User: The target is an OmpA-like domain-containing protein from the Bacteroidota/Chlorobiota group: MPEVCTTASELSPAFFERNSSTLTEEARSSLEENADILSQCPNLSVRIEGYAAPGERNTASLSEDRSEAAADFYQNHGVPVTRTMTGGQGQVEGMTSKKGGTRQYRRADSIPEREGDGM

The starting binder is a nanobody, numbered sequentially along its chain: EVQLVESGGGLVQPGGSLTLSCAASGFTISKFNLAWYRQAPGKKRELVAGISKRGRADYMDSVKGRFTISRDNAKNSVYLQMNSLRAEDTAVYYCAAMRALLGGIEDYWGQGTLVTVSS

Backbone model:
Amino acid sequence: MPEVCTTASELSPAFFERNSSTLTEEARSSLEENADILSQCPNLSVRIEGYAAPGERNTASLSEDRSEAAADFYQNHGVPVTRTMTGGQGQVEGMTSKKGGTRQYRRADSIPEREGDGM
Amino acid sequence: EVQLVESGGGLVQPGGSLTLSCAASGFTISKFNLAWYRQAPGKKRELVAGISKRGRADYMDSVKGRFTISRDNAKNSVYLQMNSLRAEDTAVYYCAAMRALLGGIEDYWGQGTLVTVSS
Repeated sequence: MPEVCTTASELSPAFFERNSSTLTEEARSSLEENADILSQCPNLSVRIEGYAAPGERNTASLSEDRSEAAADFYQNHGVPVTRTMTGGQGQVEGMTSKKGGTRQYRRADSIPEREGDGM
Repeated sequence: EVQLVESGGGLVQPGGSLTLSCAASGFTISKFNLAWYRQAPGKKRELVAGISKRGRADYMDSVKGRFTISRDNAKNSVYLQMNSLRAEDTAVYYCAAMRALLGGIEDYWGQGTLVTVSS
């Protein structure tokens, strides 16, 4: 088993423009790197959490669409449906807008999950 | 109360067909990925087929072309059509619904339905 499969603890987030769930060039590049890791590691699944920033419209739907955009990318790059679990988390709770601006909240996070043991 | 209830299992001859059904209550399946798993005696539970929120389906190699997963959000149900059954398909079949939430996976599992393929 490749070492990356046992040491991967976090994958790159995908960031979005305001009120959009369209993948940017940077998001595609990050997701492509993530997909390569997921493809090498059949025992890894990915949990995809979509988020929206304060002030965006339709944040529940937008955050869901962001998680689905990342999942669609993975599925088109060889990661099966059953290894991609998605969910929109709505507007980010708490602060942090002062630290990194609202772009940090316009995102889909990819969190690797191990499926069972023995592999 | 949240439940997934499988039905349609039974005894069938090799080459035969069965349709498994899984009805959800207490929640709506529209925001979940759905899957069928199976577990044969003395073996690990394995993923058989999955279907995304948007209807994209994936299958394990040994069932491709023989099994079809489908979802009917209006009936809050997921199905597995099993054709050309073989002895090695004998197992307890479970349906599952899964989505990403903040910090984890929300999942629901059925109790299982037994499929026996025997002469």

Model: All structures and binding outcomes here are computed predictions, and none has been measured.

User: Should I prioritize Lys31 to Arg with Leu102 to Arg when choosing which binders to make?

Model: Yes, predicted binding rises sharply, and both replacements carry forward. In CDR1, Lys31 has no steady contact, whereas Arg31 rests against target Glu64. In CDR3, Arg102 keeps leucine's backbone hydrogen bond to target Gln89 and adds contact with target Tyr51. Arginine plausibly suits these acidic and aromatic neighbours, though neither replacement can be credited alone.

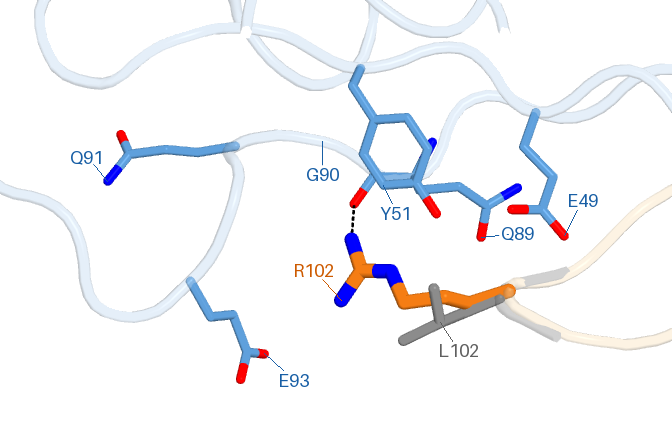
Leu102 to Arg, with the old side chain gray, the new one orange, and target residues including Tyr51, Gln89 and Glu93 blue. These views use one predicted model apiece and draw its polar contacts as dashes; the text counts only contacts that most of the models share.

User: Which direction does binding move with Arg31 to Lys and Ala100 to Ser?

Model: Steeply downward in the prediction, compared with the best design so far. Lys31 gives up the contact with target Glu64. In CDR3, Ser100 keeps alanine's contacts with target Arg47, Met85, Thr86 and Gln89 and adds a hydrogen bond to the backbone of Ile48. That extra bond does not rescue the pair.

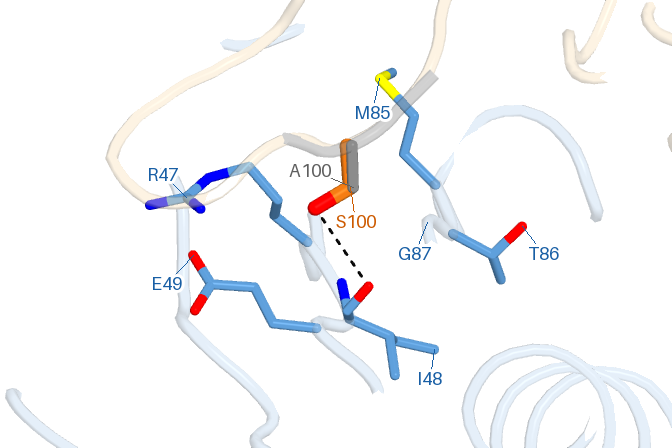
Ala100 to Ser, beside target Arg47, Ile48, Met85 and Thr86.

User: Do Arg56 to Ser and Ala100 to Trp leave affinity intact?

Model: No, predicted affinity drops greatly, and the binder cannot be placed reliably. Arg56 in CDR2 hydrogen-bonds to target Gln75 and Asn76, which serine may be too short to reach. Tryptophan may also crowd the spot where the binder's backbone pairs with target Thr86.

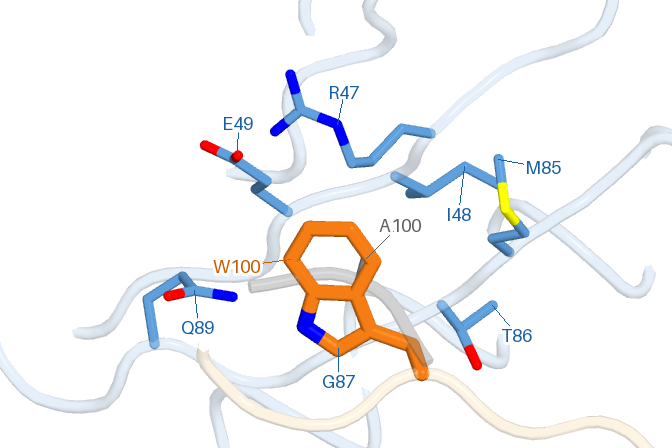
Ala100 to Trp, beside target Arg47, Met85 and Thr86.

User: Imagine the best design so far with only Arg56 to Gln and Asp58 to Arg. How would its affinity compare?

Model: Much lower, by prediction, with no dependable bound structure. Asp58 in CDR2 lies against target Pro80 and Val81 and hydrogen-bonds to the Val81 backbone. Arginine's side chain cannot accept such a bond, and Gln56 may not preserve the contacts with target Gln75 and Asn76.

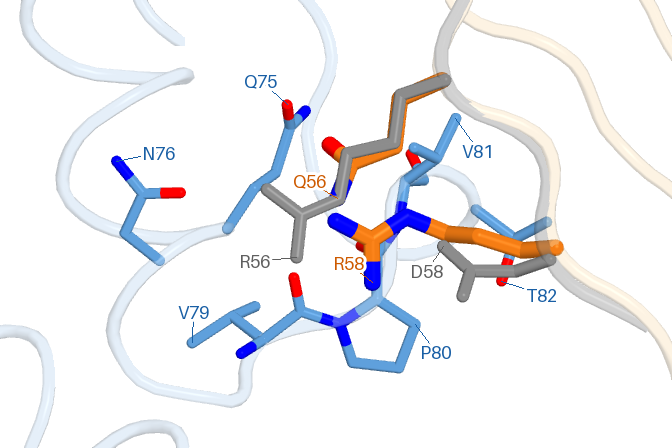
Asp58 to Arg and Arg56 to Gln, overlaid on the earlier pose near target Gln75, Pro80 and Val81.

User: Does Arg54 to Thr with Met98 to Ala improve binding, or is it a liability?

Model: It's a large predicted liability. Arg54 in CDR2 forms salt bridges with Glu68 and Asp72 on a target helix, and Met98 in CDR3 touches target Met85. Shortening both might remove too much support, but the variant's placement is too uncertain to tell.

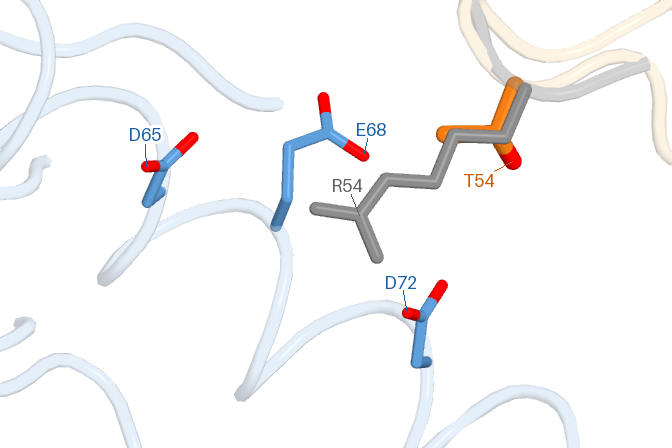
Arg54 to Thr, overlaid on the earlier pose near target Asp65, Glu68 and Asp72.

User: Hypothetically, would Asp58 to Val and Gly103 to Trp make binding worse or better?

Model: Far worse, as modelled, and no clear binding arrangement emerges. Valine cannot supply aspartate's hydrogen bond to target Val81. Gly103 in CDR3 bonds through its backbone to target Glu49, and a bulky ring could disturb that loop shape.

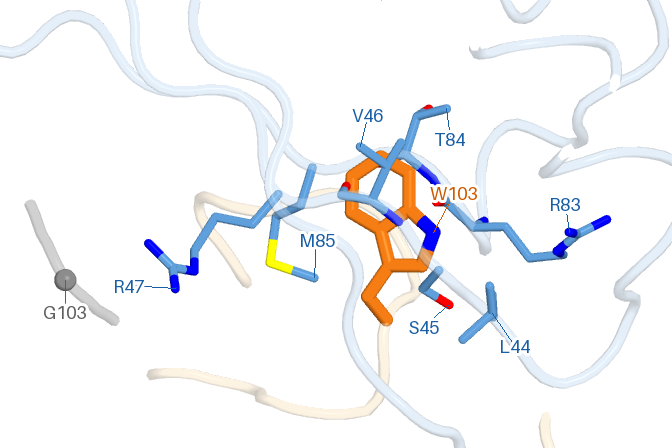
Gly103 to Trp, overlaid on the earlier pose near target Arg47, Thr84 and Met85.

User: Should I prioritize Arg54 to Tyr with Arg99 to Phe?

Model: No, deprioritize it; expected binding falls a long way. Tyrosine cannot form the salt bridges to target Glu68 and Asp72, while Arg99 in CDR3 only grazes target Met85 and Thr86. Losing two positive charges near an acidic surface may matter, though the new contacts are unresolved.

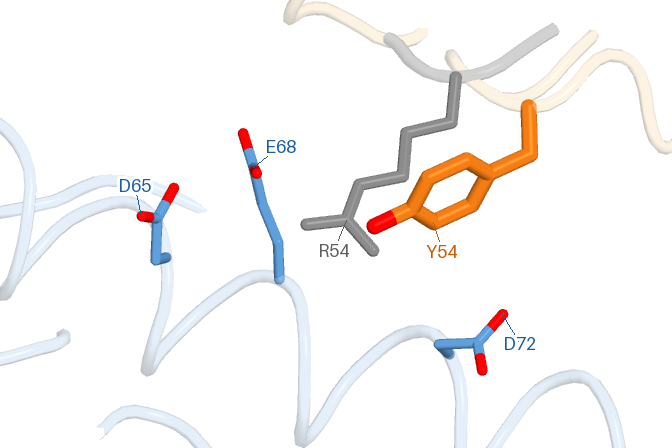
Arg54 to Tyr, beside target Asp65, Glu68 and Asp72.

User: Which way does binding move with Arg54 to His and Met98 to Ile?

Model: Sharply downward in the prediction, leaving no trustworthy complex. Histidine is shorter and mostly neutral, so it is unlikely to keep the salt bridges to target Glu68 and Asp72. Branched isoleucine may fit against target Met85 less easily than flexible methionine.

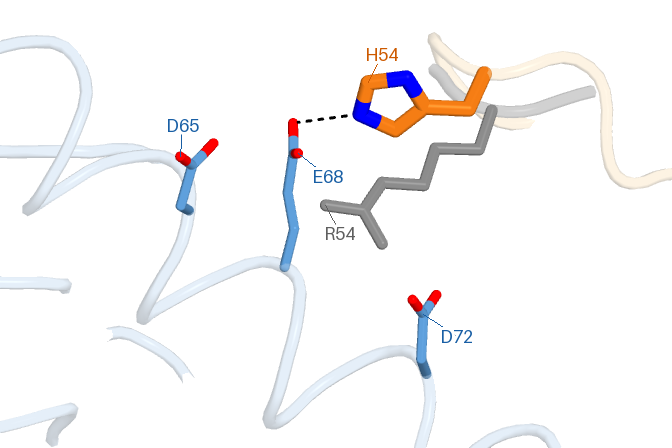
Arg54 to His, beside target Asp65, Glu68 and Asp72.

User: Does affinity stay intact with Arg56 to Gln and Asp58 to Leu?

Model: No, computed affinity drops heavily, and the binder's position is uncertain. Leucine resembles aspartate in shape but cannot make its hydrogen bond to target Val81. Shortening Arg56, which reaches target Gln75 and Asn76, could equally be responsible.

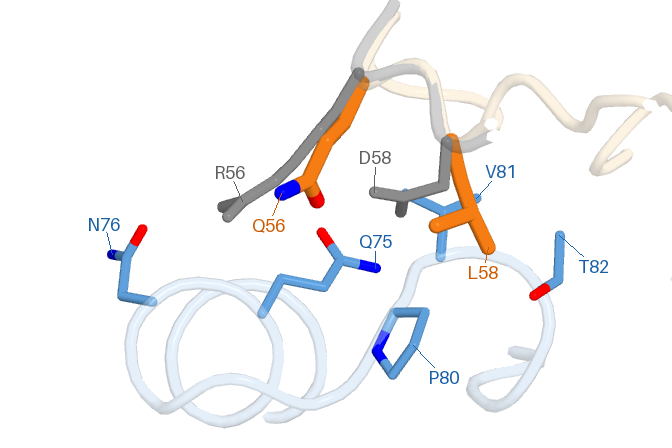
Arg56 to Gln and Asp58 to Leu, overlaid on the earlier pose near target Gln75, Asn76 and Val81.

User: Imagine changing only Arg54 to Thr and Leu101 to Ile. How would affinity compare?

Model: Predicted affinity is higher, making this the best design so far. Thr54 loses both salt bridges and merely brushes target Glu68. In CDR3, Ile101 skims target Arg47, Glu49 and Gln89, as leucine does. Binder Asn33 shifts its hydrogen bond from the backbone of target Thr84 to that of Thr86. These contacts don't explain the gain, but the Arg54 salt bridges appear dispensable here.

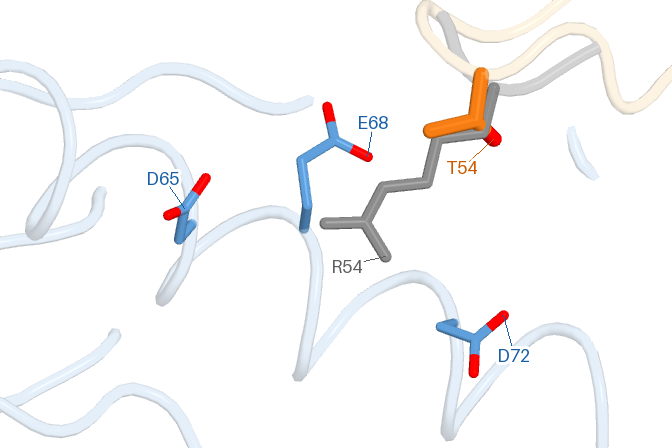
Arg54 to Thr, beside target Asp65, Glu68 and Asp72.

User: Is Asn33 to Thr with Ala100 to Met an improvement or a liability?

Model: A major liability, as modelled. Thr33 in CDR1 trades the hydrogen bond to target Thr86 for contact with Val81, Thr82 and Met85. Met100 touches more of the target but loses its backbone bonds to Thr86 and Gln89, and binder Arg102 and Gly103 lose theirs to target Gln89 and Glu49. The added bulk may push CDR3 out of position.

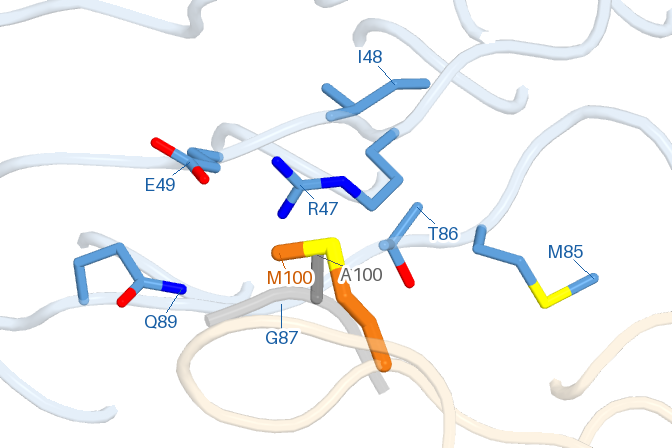
Ala100 to Met, beside target Arg47, Glu49 and Thr86.

User: Would Met98 to Pro and Ala100 to Thr make binding worse or better?

Model: Much worse, by prediction, with no settled placement. Proline restricts the backbone where Met98 meets target Met85, and threonine adds a branch where Ala100 pairs with target Thr86. Either could distort CDR3.

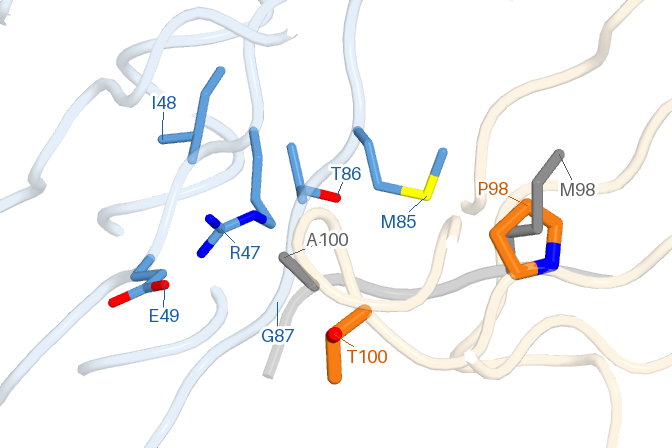
Ala100 to Thr and Met98 to Pro, overlaid on the earlier pose near target Arg47, Met85 and Thr86.

User: Should Asp58 to Ala with Arg99 to Ile be a priority?

Model: No, predicted binding falls steeply, and the new contacts cannot be read reliably. In the best design so far, Arg99 now forms a salt bridge with target Glu64 and a hydrogen bond to the Gly88 backbone. Isoleucine's side chain can make neither, and alanine lacks aspartate's means of bonding to target Val81.

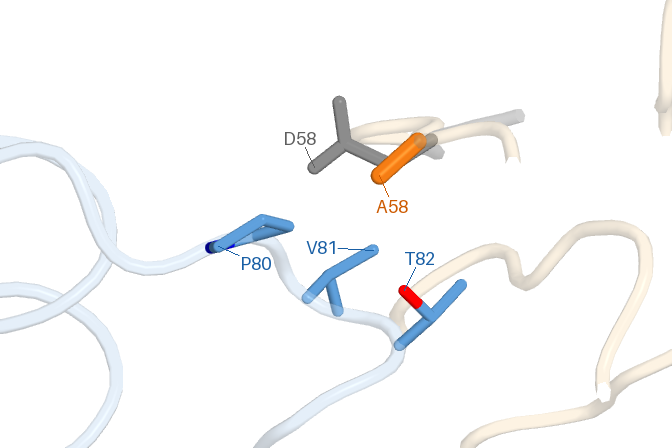
Asp58 to Ala, beside target Pro80, Val81 and Thr82.

User: Which direction does binding take with Gly50 to Ala and Asp58 to Ser?

Model: Downward, as computed. Position 50 in CDR2 stays at the fringe of target Val81 and Thr82. Ser58 keeps the hydrogen bond to target Val81 but no longer nestles against Pro80 and Val81. That lost fit may outweigh gains elsewhere, such as a bond from binder Arg31 to target Ser61.

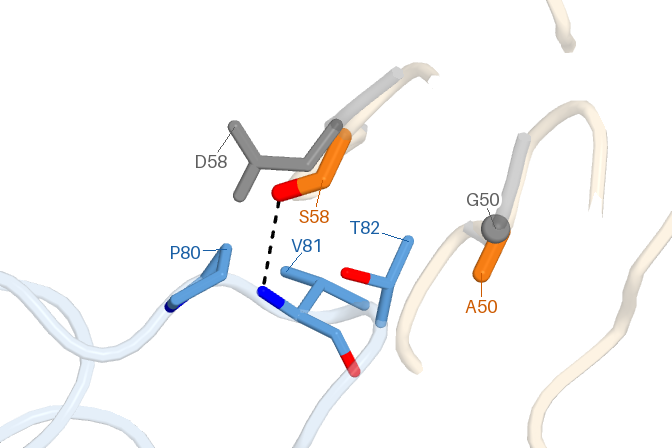
Asp58 to Ser and Gly50 to Ala, beside target Pro80, Val81 and Thr82.

User: Do Asp58 to Lys and Arg99 to Lys leave affinity intact?

Model: No, expected affinity drops greatly, without a credible bound arrangement. Lys58 reverses the charge and removes the hydrogen bond acceptor facing target Val81. Lys99 stays positive but may not span target Glu64 and Gly88 as arginine does.

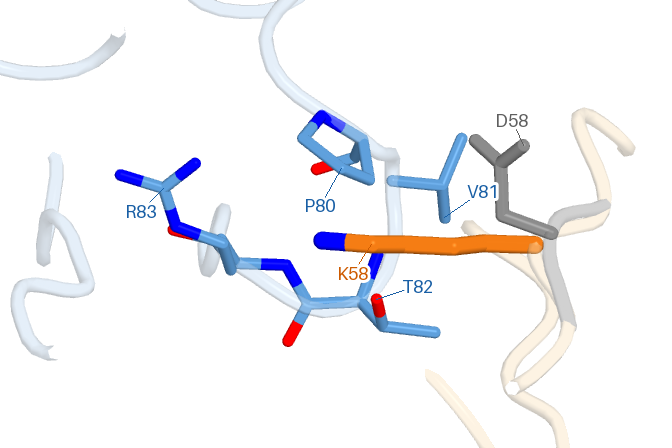
Asp58 to Lys, overlaid on the earlier pose near target Pro80, Val81 and Arg83.

User: Imagine a version differing only by Met98 to Ala and Asp107 to Thr. How would it compare?

Model: Its predicted affinity is higher, and both replacements carry forward. Ala98 still touches target Met85 and adds Met119, while binder Asn33 and Ile105 gain contact with target Met85 and Arg47, respectively. Position 107 in CDR3 has no steady contact either way, though removing its negative charge may suit this acidic target. Thr54 and Ala98, which fare poorly together in round five, now coexist, so their effect seems to depend on Ile101, Thr107 or both.

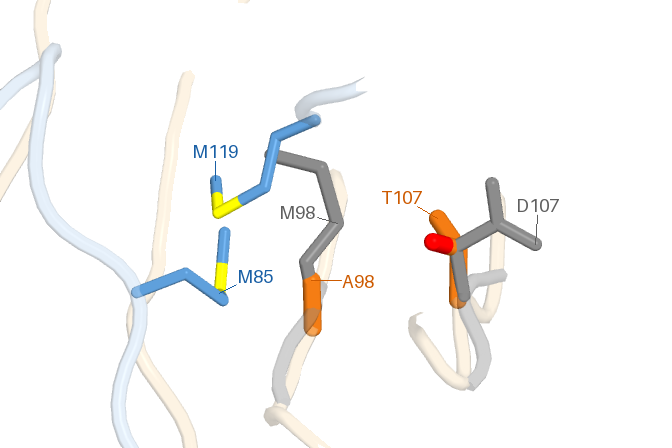
Met98 to Ala and Asp107 to Thr, with target Met85 and Met119.

User: Does Arg31 to Ala with Ala35 to Val improve binding, or is it a liability?

Model: It's a predicted liability. Val35 in CDR1 firms up a faint contact with target Met119, but Ala31 no longer reaches target Glu64, and binder Lys53 sits less snugly against target Glu68. As in round two, losing Arg31 is a plausible cause, though it is not isolated.

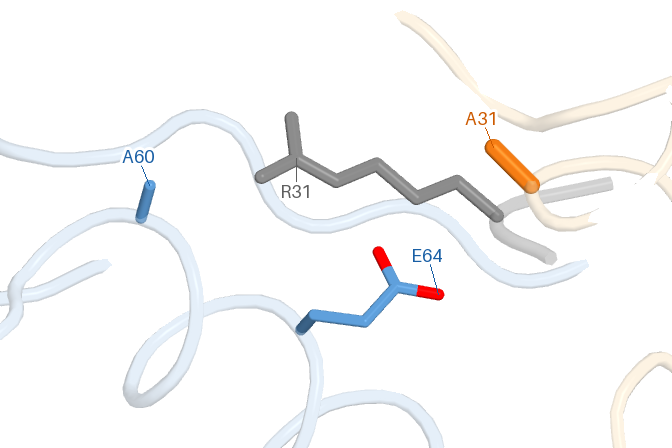
Arg31 to Ala, beside target Ala60 and Glu64.

User: Which design is best overall?

Model: The one from round sixteen, predicted to bind far better than the start. It carries Lys31 to Arg, Arg54 to Thr, Met98 to Ala, Leu101 to Ile, Leu102 to Arg and Asp107 to Thr.

Its sequence is: EVQLVESGGGLVQPGGSLTLSCAASGFTISRFNLAWYRQAPGKKRELVAGISKTGRADYMDSVKGRFTISRDNAKNSVYLQMNSLRAEDTAVYYCAAARAIRGGIETYWGQGTLVTVSS

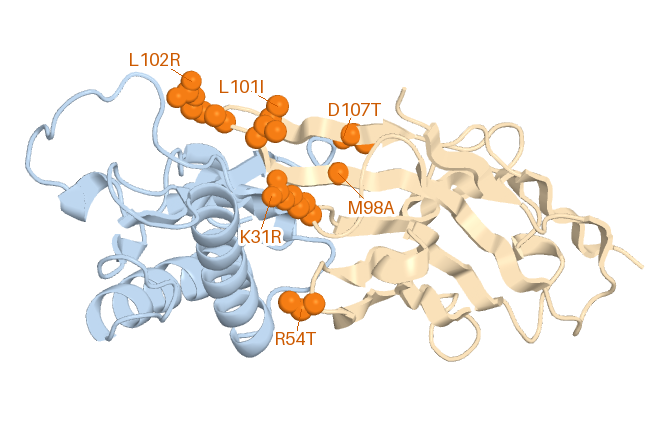
The final complex, with the target pale blue, the binder pale orange and the side chains changed from the start as orange spheres.

User: What does this target want from a binder?

Model: The predictions favor long, positive side chains facing its acidic residues: binder Arg31 at target Glu64, Lys53 at Glu64 and Glu68, Arg56 at Asp72, and Arg102 at Glu93. Position 54 can do without that charge.

They also favor a CDR3 whose backbone bonds to target Thr86, Gln89 and Glu49, with small residues at binder positions 100 and 103. Binder Asn33 and Asp58 supply short polar side chains that bond to the target's backbone at Thr86 and Val81. Nonpolar contact comes from binder Ala98 and Ile105 at target Met85, and from framework Tyr37 and Trp109 at target Met119.

The predictions disfavor enlarging binder Ala100 or Gly103, putting proline at 98, or replacing Arg31, Asn33, Arg56, Asp58 or Arg99. Because every round pairs two replacements, each of these preferences is an inference, best supported at positions 58 and 100.